Changing a three-helix face against a mixed greasy and charged surface

The target is the C-terminal domain of a GreA/GreB-type transcription elongation factor from Bacteroidota, and the sequence modelled may be a single domain of it. Both chains are numbered from 1.

Target sequence: MITETQLILCKSDFELLKRHVQNIRHAATVEGRTAARLAAELEQSNIVEDAQEMPADVIRLYSRVTIDFTEKGQTLHIQLVPPSQANLSQNRISILTPLGMALIGYRQGQTISWEMPAGKKTVYIKEVGNEGV

The starting binder is a small helical protein of 68 residues.

Starting design: NKKKKFKKAMEEVKEELEMLLPPEEAQELFDILEKKAEKDPEFQKRLEKFEDDFLSFIVEEIEEEEEQ

A model of the two together, with the target as the first chain:
């Protein structure tokens, strides 16, 4: 797979992700492999120092995101949060899960893919909400 | 083949959980759901038919069971 998309990250998200990725990227797990991929993307990311200049359609911490799984027609409505605030019953998903790491820094209208144990997952980013972030 | 359909449905459930949770939590929840589905045909049918509100349904079933 070849990705040509440069992630767009505010500085605080970049620093959080960089630290986490360094802690787990060597693990022989889905998280470890996803973190290794994210590590490569972080090296080429566009870091936005003034959070007010972040594009409104970019996924970041606390974004509310609607995604479509293109092969299955399944739609998810989630909010990305820090691990300590994760709550599956409220659709609050840790930014450090495989899904969170795959989405962070991408934009509304993009299609992304990552590896899962059962195969490659492909999602379309249908809507990104950043009100109050 | 009903057994084959159930196994495919549970593989999809596991994949969903692994995307959304740390690995240990995903496995624990999967084991609970699999055991419940094996003993409750109505629950199994609901799992096999769910699309858009899968997460809400699964979480509600688990929370109800844990509150006992």

In the starting model, helix 1 of the binder did most of the work. Its M19 packed on the target's F69 and W114 and paired backbone to backbone with L99, while L20 packed on I93. Around this greasy center lay charged contacts: binder E12 formed a salt bridge with K72, E15 formed one with K121, and E16 hydrogen-bonded to Q74. At the far edge, L21, L55 and V59 of the binder met the target's L88, and P23, at the start of helix 2, packed on E31. Everything here, the structures as well as the verdicts on binding, was computed by scoring modelled interfaces; none of it was measured.

The first variant combined M to Q at position 19, E to A at position 51 and F to K at position 54. M19 was the central contact just described, whereas E51 only grazed the target's K72 and Q74, and F54 only grazed Q74. Should these mutations be made, the model predicted, recognition of the target would deteriorate badly. The starting design stayed the best design so far. The variant had no reliable modelled pose, so its new contacts can't be read. One plausible reason is that Q19 put a polar side chain against F69 and W114, but the three mutations were not separated.

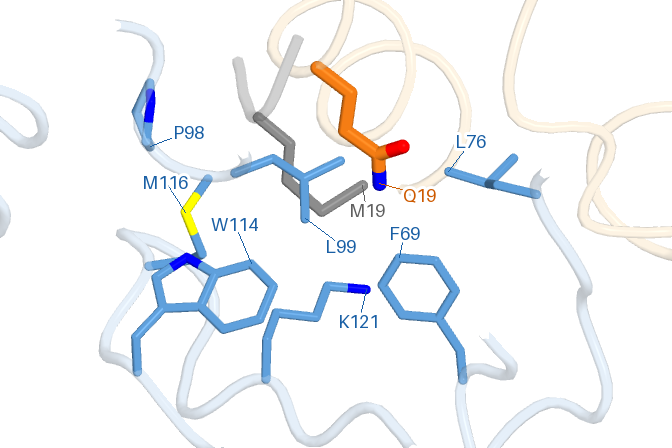
M to Q at position 19, laid onto the earlier design's pose, with the old side chain in gray, the new one in orange and target residues including F69, L99, W114 and M116 in blue. The close-ups each come from a single predicted structure, whose polar contacts are dashed; the text follows the consensus of the predictions, so the two can differ.

The next variant carried E to K at position 18 and P to L at position 22. E18, on helix 1, lightly touched the target's P98, and P22, in the loop after it, lightly touched E31. Here's the takeaway for the pair: predicted binding held steady, and the variant was not carried forward. L22 now packed on L96 and T97, and K18 brushed E31 and P98. Meanwhile E15 lost its salt bridge to K121, E16 gained one there, and E16's hydrogen bond to Q74 disappeared. The gains and losses may simply have offset each other.

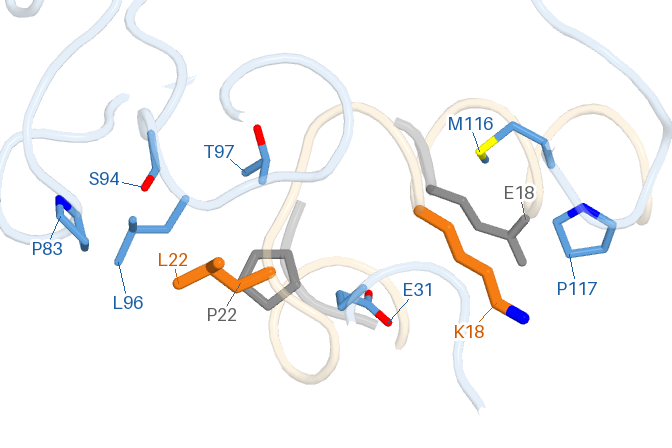
P to L at position 22 and E to K at position 18, shown with target residues including E31, L96 and T97.

Another variant joined E to Q at position 12, M to L at position 19 and D to S at position 52. E12 held the salt bridge with K72, M19 sat on F69 and W114, and D52, in the loop before helix 4, skimmed G73, Q74 and T75. Introduced into the best design so far, these mutations were predicted to produce no net change in binding, so the starting design was kept. Uncharged Q12 could only brush K72. L19 kept the packing on F69 and W114, added M116, and made a backbone hydrogen bond to T97 while keeping the pairing with L99. S52 packed on Q74. Leucine, like methionine, is greasy, which probably explains why this central packing survived.

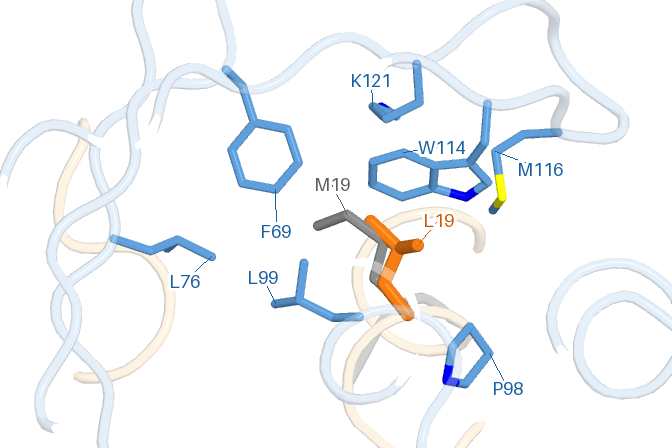
M to L at position 19, with target residues including F69, L99, W114 and M116.

Then came L to A at position 21 together with L to R at position 29. L21 packed on the target's L88, and L29, on helix 2, lightly touched the same residue. Regarding the target, this variant was predicted to be a far worse binder than the best design so far, which remained unchanged. Again no trustworthy pose emerged. A likely reason is that alanine offers L88 less greasy surface and arginine brings a charge to it, though the pair can't be split.

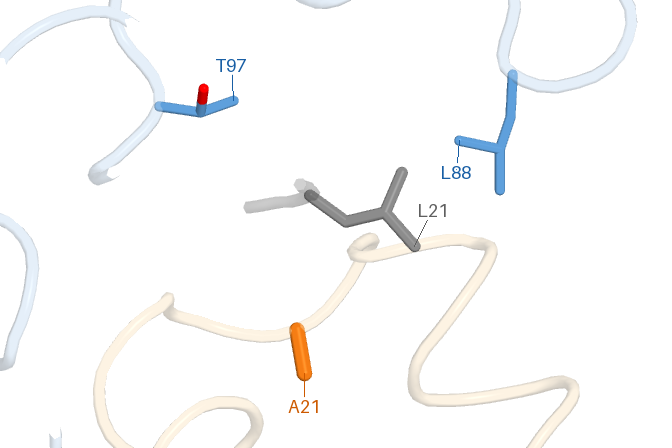
L to A at position 21, laid onto the earlier design's pose, near L88 and T97 of the target.

The following variant had P to N at position 22, E to R at position 28 and L to Y at position 29. P22 touched E31 only lightly, E28 had no steady contact with the target, and L29 grazed L88. Binding was evaluated for the trio, which was predicted to help, and the variant became the best design so far. Y29 now packed on L88, N22 brushed E31 and T97, and R28 still touched nothing steadily. The salt bridge from E12 to K72 was lost. The larger, aromatic side chain at position 29 probably covered L88 better, but no variant tested it alone.

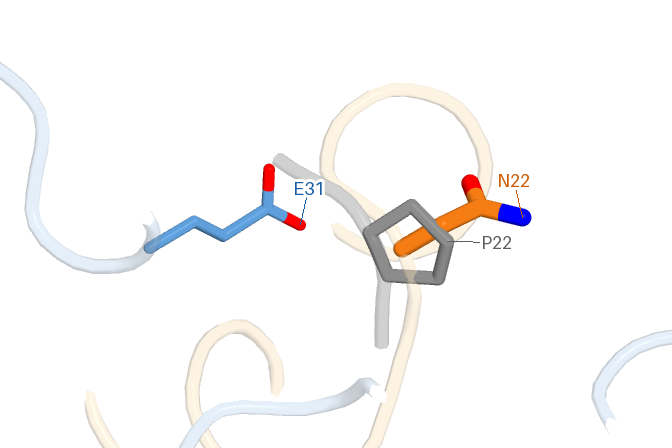
P to N at position 22, beside the target's E31.

On that background, P to S at position 23 was paired with E to D at position 51. P23 packed on the target's E31, and E51 barely reached Q74. Should both mutations be made, recognition of the target was predicted to improve, and this variant became the best design so far. S23 hydrogen-bonded to E31 through its backbone and also through its side chain, while D51 still only grazed Q74. Nearby, F50 now packed on K72 and made a backbone hydrogen bond to Q74, and D52's side chain hydrogen-bonded to the backbone of T75. Serine is polar and proline's side chain is not, which likely suits a charged partner such as E31.

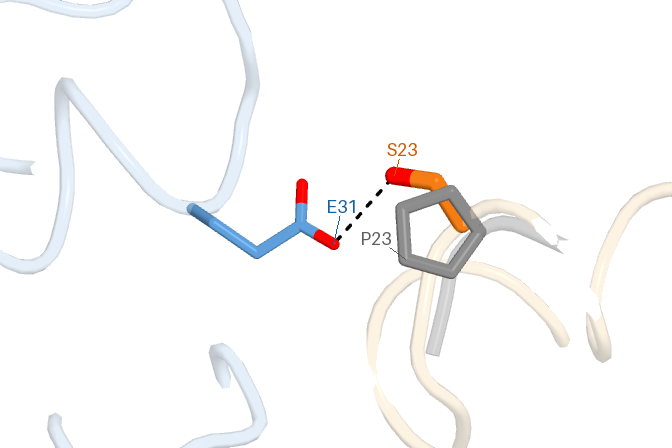
P to S at position 23, beside the target's E31.

Next, M to L at position 19 returned, this time with Y to H at position 29. M19 packed on F69, W114 and M116 and paired with the backbone of L99; Y29 packed on L88. Here's the takeaway: binding was predicted to deteriorate, and the variant was set aside. L19 kept all of M19's contacts and also packed on K121, but H29 had no steady contact with the target. E12 regained its salt bridge with K72, while E16 lost its hydrogen bond to Q74. The loss of packing on L88 is the likelier culprit, since histidine is smaller and more polar than tyrosine.

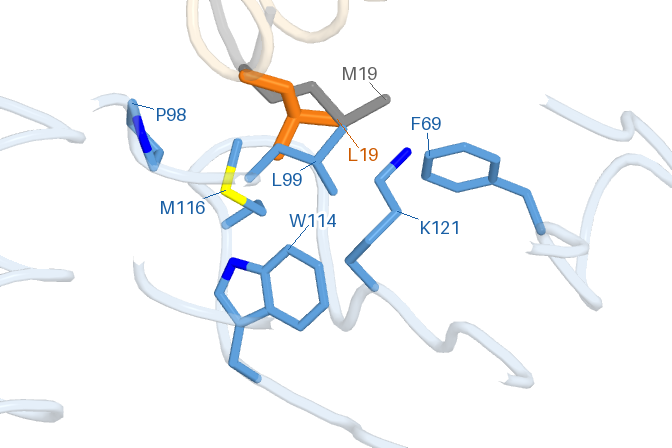
M to L at position 19, with target residues including F69, L99, W114 and K121.

A further variant changed E to V at position 15 and F to T at position 50. E15 packed on M116 and A118, hydrogen-bonded to A118's backbone and formed a salt bridge with K121. F50 packed on K72 and made its backbone hydrogen bond to Q74. Introduced into the best design so far, the pair was predicted to produce a large loss in binding, and it was not kept. V15 packed only on A118, and T50 merely brushed K72. Valine has no charge to offer K121, a probable part of the cost, even though E16 formed a salt bridge there instead.

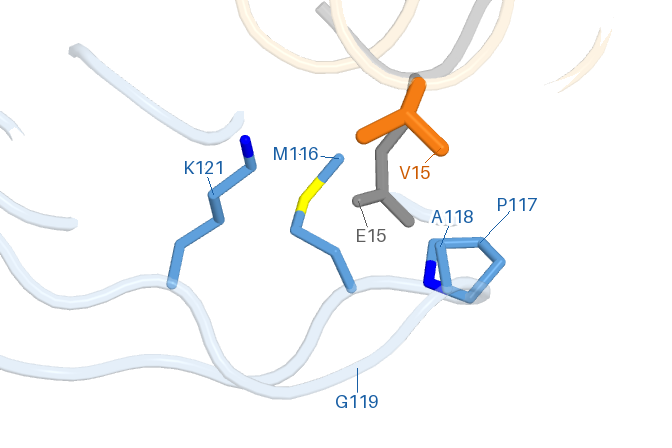
E to V at position 15, with target residues including M116, A118 and K121.

The next combination was M to Y at position 19 and F to N at position 50, replacing the same central methionine and the same loop phenylalanine. Regarding the target, the variant was predicted to be a far worse binder than the best design so far, which stood. Y19 actually packed on F69, L99, W114, M116 and K121 and kept the backbone pairing with L99. N50, however, only grazed K72 and Q74, and Y29 no longer packed on L88. The bulkier ring at position 19 may have disturbed its surroundings, but the contacts don't settle which mutation did the harm.

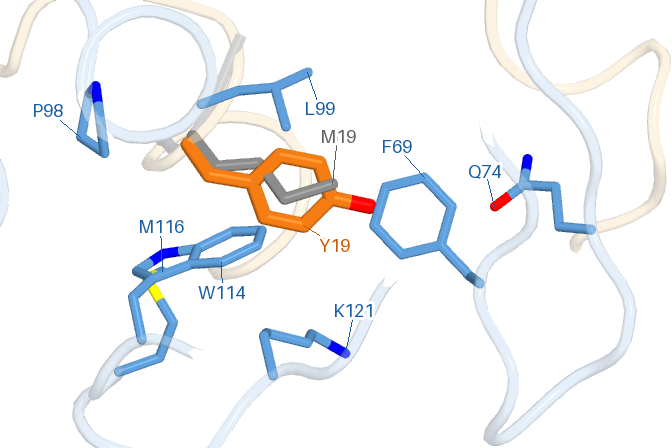
M to Y at position 19, with target residues including F69, L99, W114 and K121.

Three mutations followed together: E to L at position 16, L to Y at position 20 and D to L at position 52. E16 formed a salt bridge with K72 and a hydrogen bond to Q74. L20 lightly touched L76, I93, T97 and L99, and D52 was bonded to T75's backbone and packed on T75. Binding was evaluated for the trio, which was predicted to hurt it severely, so the variant was dropped. L16 touched nothing steadily. Y20 packed on L76, L88 and L99, and L52 on F69, Q74 and L76, yet Y29 and F50 lost their packing. Swapping two acids for leucines gave up polar bonds, which the new greasy contacts apparently did not repay.

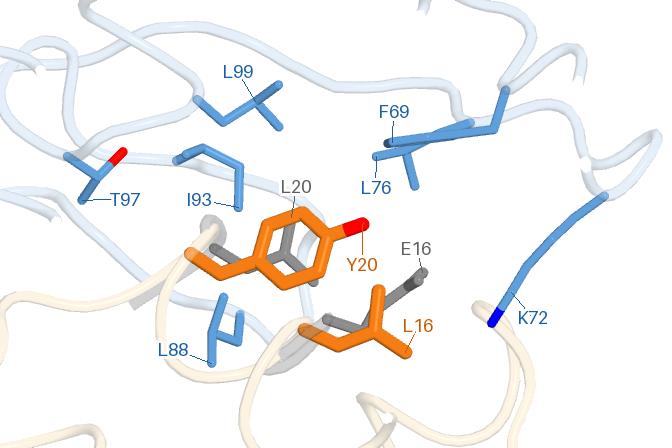
L to Y at position 20 and E to L at position 16, with target residues including K72, L76, L88 and L99.

E to N at position 15 was then combined with D to P at position 52. E15 still had its packing, hydrogen bond and salt bridge around M116, A118 and K121, and D52 still held T75. Should the two mutations be made, recognition of the target was predicted to deteriorate, and the best design so far did not change. N15 kept its contacts with M116 and A118 but lost the salt bridge with K121, as expected for an uncharged side chain. P52 only brushed T75, and proline cannot replace aspartate's side-chain hydrogen bond. Either loss, or both, could account for the result.

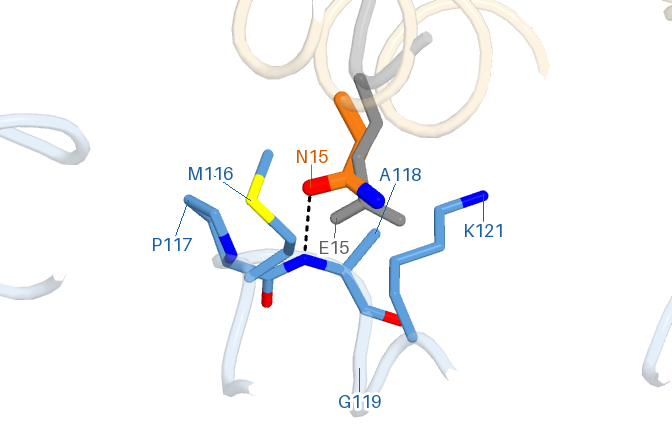
E to N at position 15, with target residues including M116, A118 and K121.

Next came L to M at position 21, F to I at position 50 and D to S at position 51. L21 packed on L88, F50 on K72, and D51 barely met Q74. Here's the takeaway: predicted binding deteriorated by a wide margin, and the variant was not adopted. M21 only skimmed L88, T97 and P98, I50 lost steady contact altogether, and S51 brushed K72. The salt bridge from E15 to K121 and the bond from D52 to T75 also vanished. Isoleucine lacks phenylalanine's aromatic ring, which may matter beside K72, but the damage was too widespread to pin on one mutation.

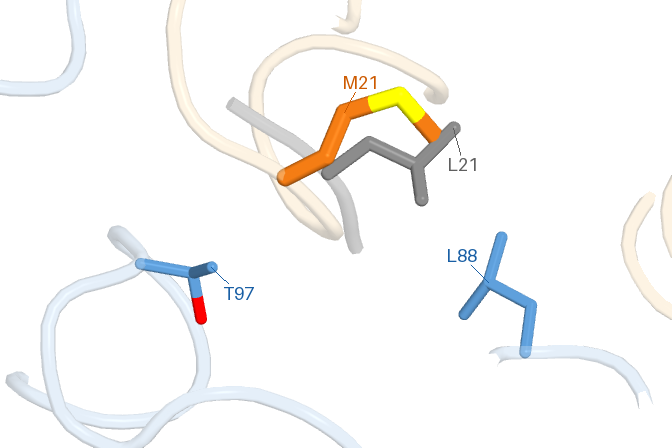
L to M at position 21, near L88 and T97 of the target.

Another trio put Q at position 19 in place of M, W at position 50 in place of F, and E at position 52 in place of D. The old residues respectively held the greasy center, packed on K72, and bonded to T75. Introduced into the best design so far, the mutations were predicted to produce a large loss in binding, and nothing was carried forward. No dependable pose was available, so the fate of W50 and E52 is unknown. As before, a polar glutamine facing F69 and W114 is a reasonable suspect, not a proven one.

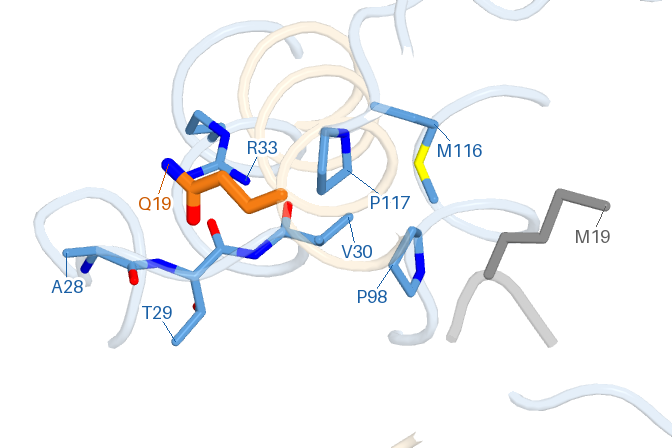
M to Q at position 19, laid onto the earlier design's pose, with target residues including V30, P98 and M116.

A broader variant held E to R at position 12, Y to D at position 29, L to G at position 55 and I to V at position 58. E12 lightly touched K72, Y29 packed on L88, L55 packed on L76 and L88, and I58 grazed L88. Regarding the target, the variant was predicted to be a far worse binder than the best design so far, which was retained. The model offered no pose worth interpreting. Glycine has no side chain to cover L76 and L88, and aspartate is a poor match for L88, so a loss of greasy packing is the likely theme.

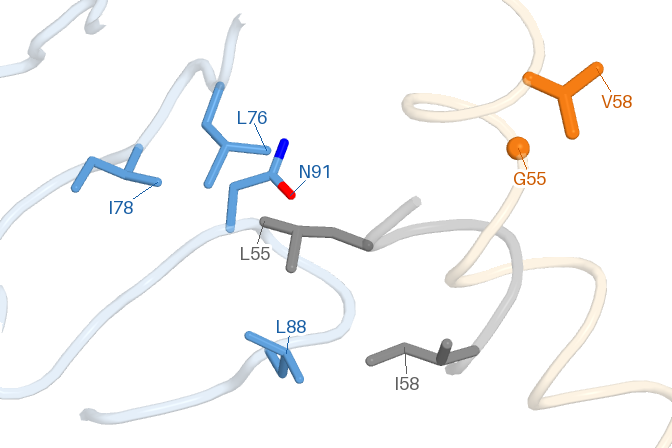
L to G at position 55 and I to V at position 58, laid onto the earlier design's pose, near L76, L88 and N91 of the target.

The next variant contained L to V at position 21, Y to M at position 29 and F to D at position 50. L21 and Y29 both packed on L88, and F50 packed on K72 with its backbone bonded to Q74. Binding was evaluated for the set, which was predicted to hurt it, and the best design so far was kept. V21 only brushed L88, T97 and P98, M29 made no steady contact, and D50 merely grazed K72. L20 shifted onto L88, and E63 gained a hydrogen bond to S89. These gains probably did not replace the packing lost on L88.

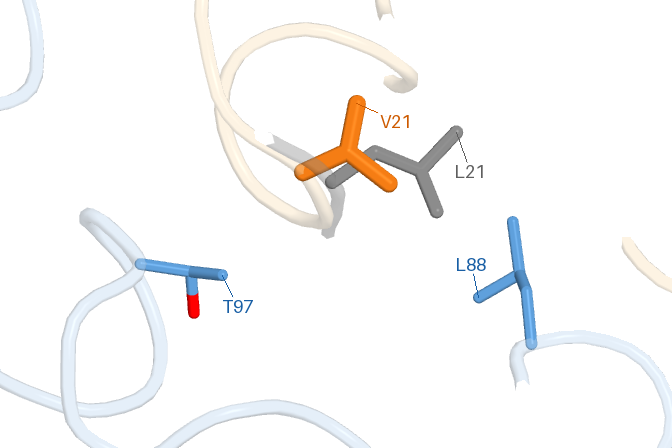
L to V at position 21, near L88 and T97 of the target.

Two quieter-looking mutations were then paired: E to Q at position 18 and V to A at position 59. E18 grazed V30 and P98, and V59, on helix 4, packed on L88 and S89. Should they be made, recognition of the target was predicted to improve, and the variant became the best design so far. Q18 now packed on V30, and A59 kept the packing on L88 and S89 despite its smaller size. E12 regained its salt bridge with K72, while E16 lost its contacts and F50 moved from K72 to F69 and Q74. Removing a charge beside greasy V30 may have helped, but the pair was not separated.

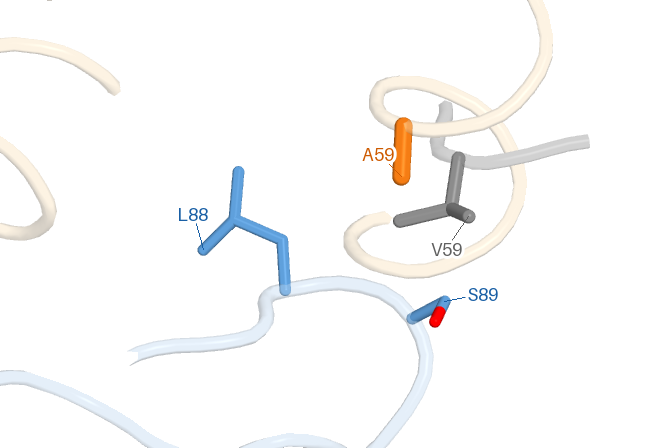
V to A at position 59, with the target's L88 and S89.

On this new background, four neighbors on helix 1 changed at once: E to L at position 16, L to M at position 17, M to L at position 19 and L to T at position 20. E16 and L17 had no steady contact with the target. M19 packed on F69, W114, M116 and K121 and paired with L99, and L20 packed on I93. Here's the takeaway: binding was predicted to improve, and the variant became the best design so far. L19 packed on F69, L99, W114 and M116, kept the pairing and gained a backbone hydrogen bond to T97. T20 still packed on I93, L16 brushed L76, and L55 gained packing on L76. E15 lost its contacts with M116 and A118. By this stage E16 had no polar bonds to give up, which may be why leucine was tolerated here.

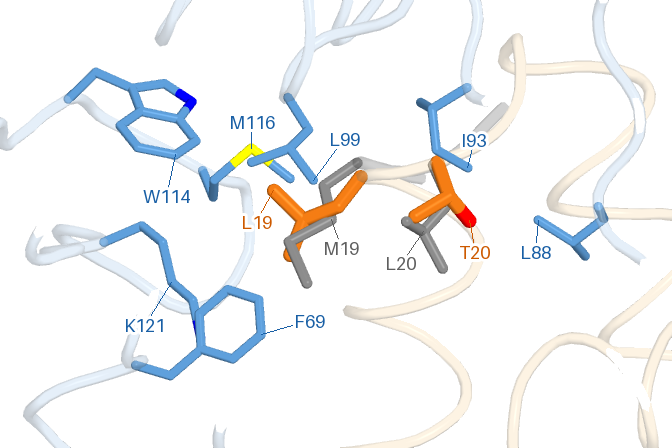
M to L at position 19 and L to T at position 20, with target residues including F69, I93, L99 and W114.

One more variant joined K to A at position 4 and I to V at position 62. Neither old residue had a steady contact with the target. Introduced into the best design so far, the pair was predicted to produce no net change in binding, and it was not carried forward. A4 and V62 touched nothing steadily either, although L21 regained its packing on L88. Changes this far from the interface would be expected to matter little.

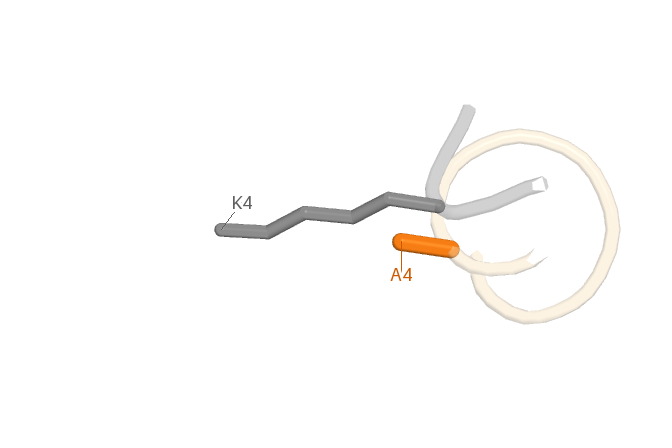
K to A at position 4, with no target residue close enough to be drawn.

The overall best was therefore the variant with L16, M17, L19 and T20, built on the earlier gains. It was predicted to bind far better than the starting design.

Final design: NKKKKFKKAMEEVKELMQLTLNSEEAQRYFDILEKKAEKDPEFQKRLEKFDDDFLSFIAEEIEEEEEQ

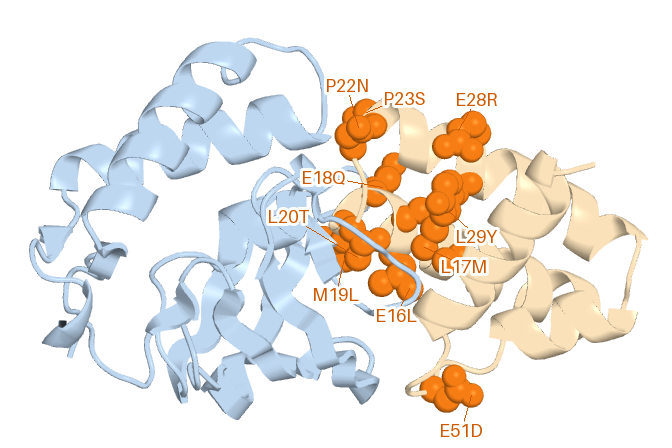
The whole final complex, with the target in pale blue, the binder in pale orange and the side chains that differ from the start as orange spheres.

What does this target want from a binder? The predictions favor a greasy, unbranched or leucine-like side chain at position 19, set against F69, W114 and M116. Methionine and leucine both served, while glutamine and tyrosine appeared only in variants that fared far worse, always with other mutations. Next to it, position 20 accepted leucine or threonine against I93; tyrosine came with a large loss, in company.

L88 calls for cover from several sides. Tyrosine at position 29 fits best with the predictions, since arginine, histidine, aspartate and methionine there all came in losing variants. Leucine at position 21 is worth keeping, as alanine, methionine and valine all fared poorly in combination. Leucine at position 55 also packs on L88, and its change to glycine came with a collapse. Position 59 can be as small as alanine.

Charge matters at the edges. Glutamate at position 15 pairs with K121, and both replacements that removed the charge came with losses. At position 23, serine can bond with E31. In the loop, phenylalanine at position 50 should probably stay, because every substitute appeared in a losing variant. Aspartate at position 52 looks useful but less certain: serine was tolerated early on, while leucine, proline and glutamate came with losses. Position 16 depends on its setting, since leucine appeared in both a losing and a winning variant. Above all, avoid polar side chains at the greasy center and shrunken or charged ones facing L88, and remember that most of these lessons come from mutations tested together.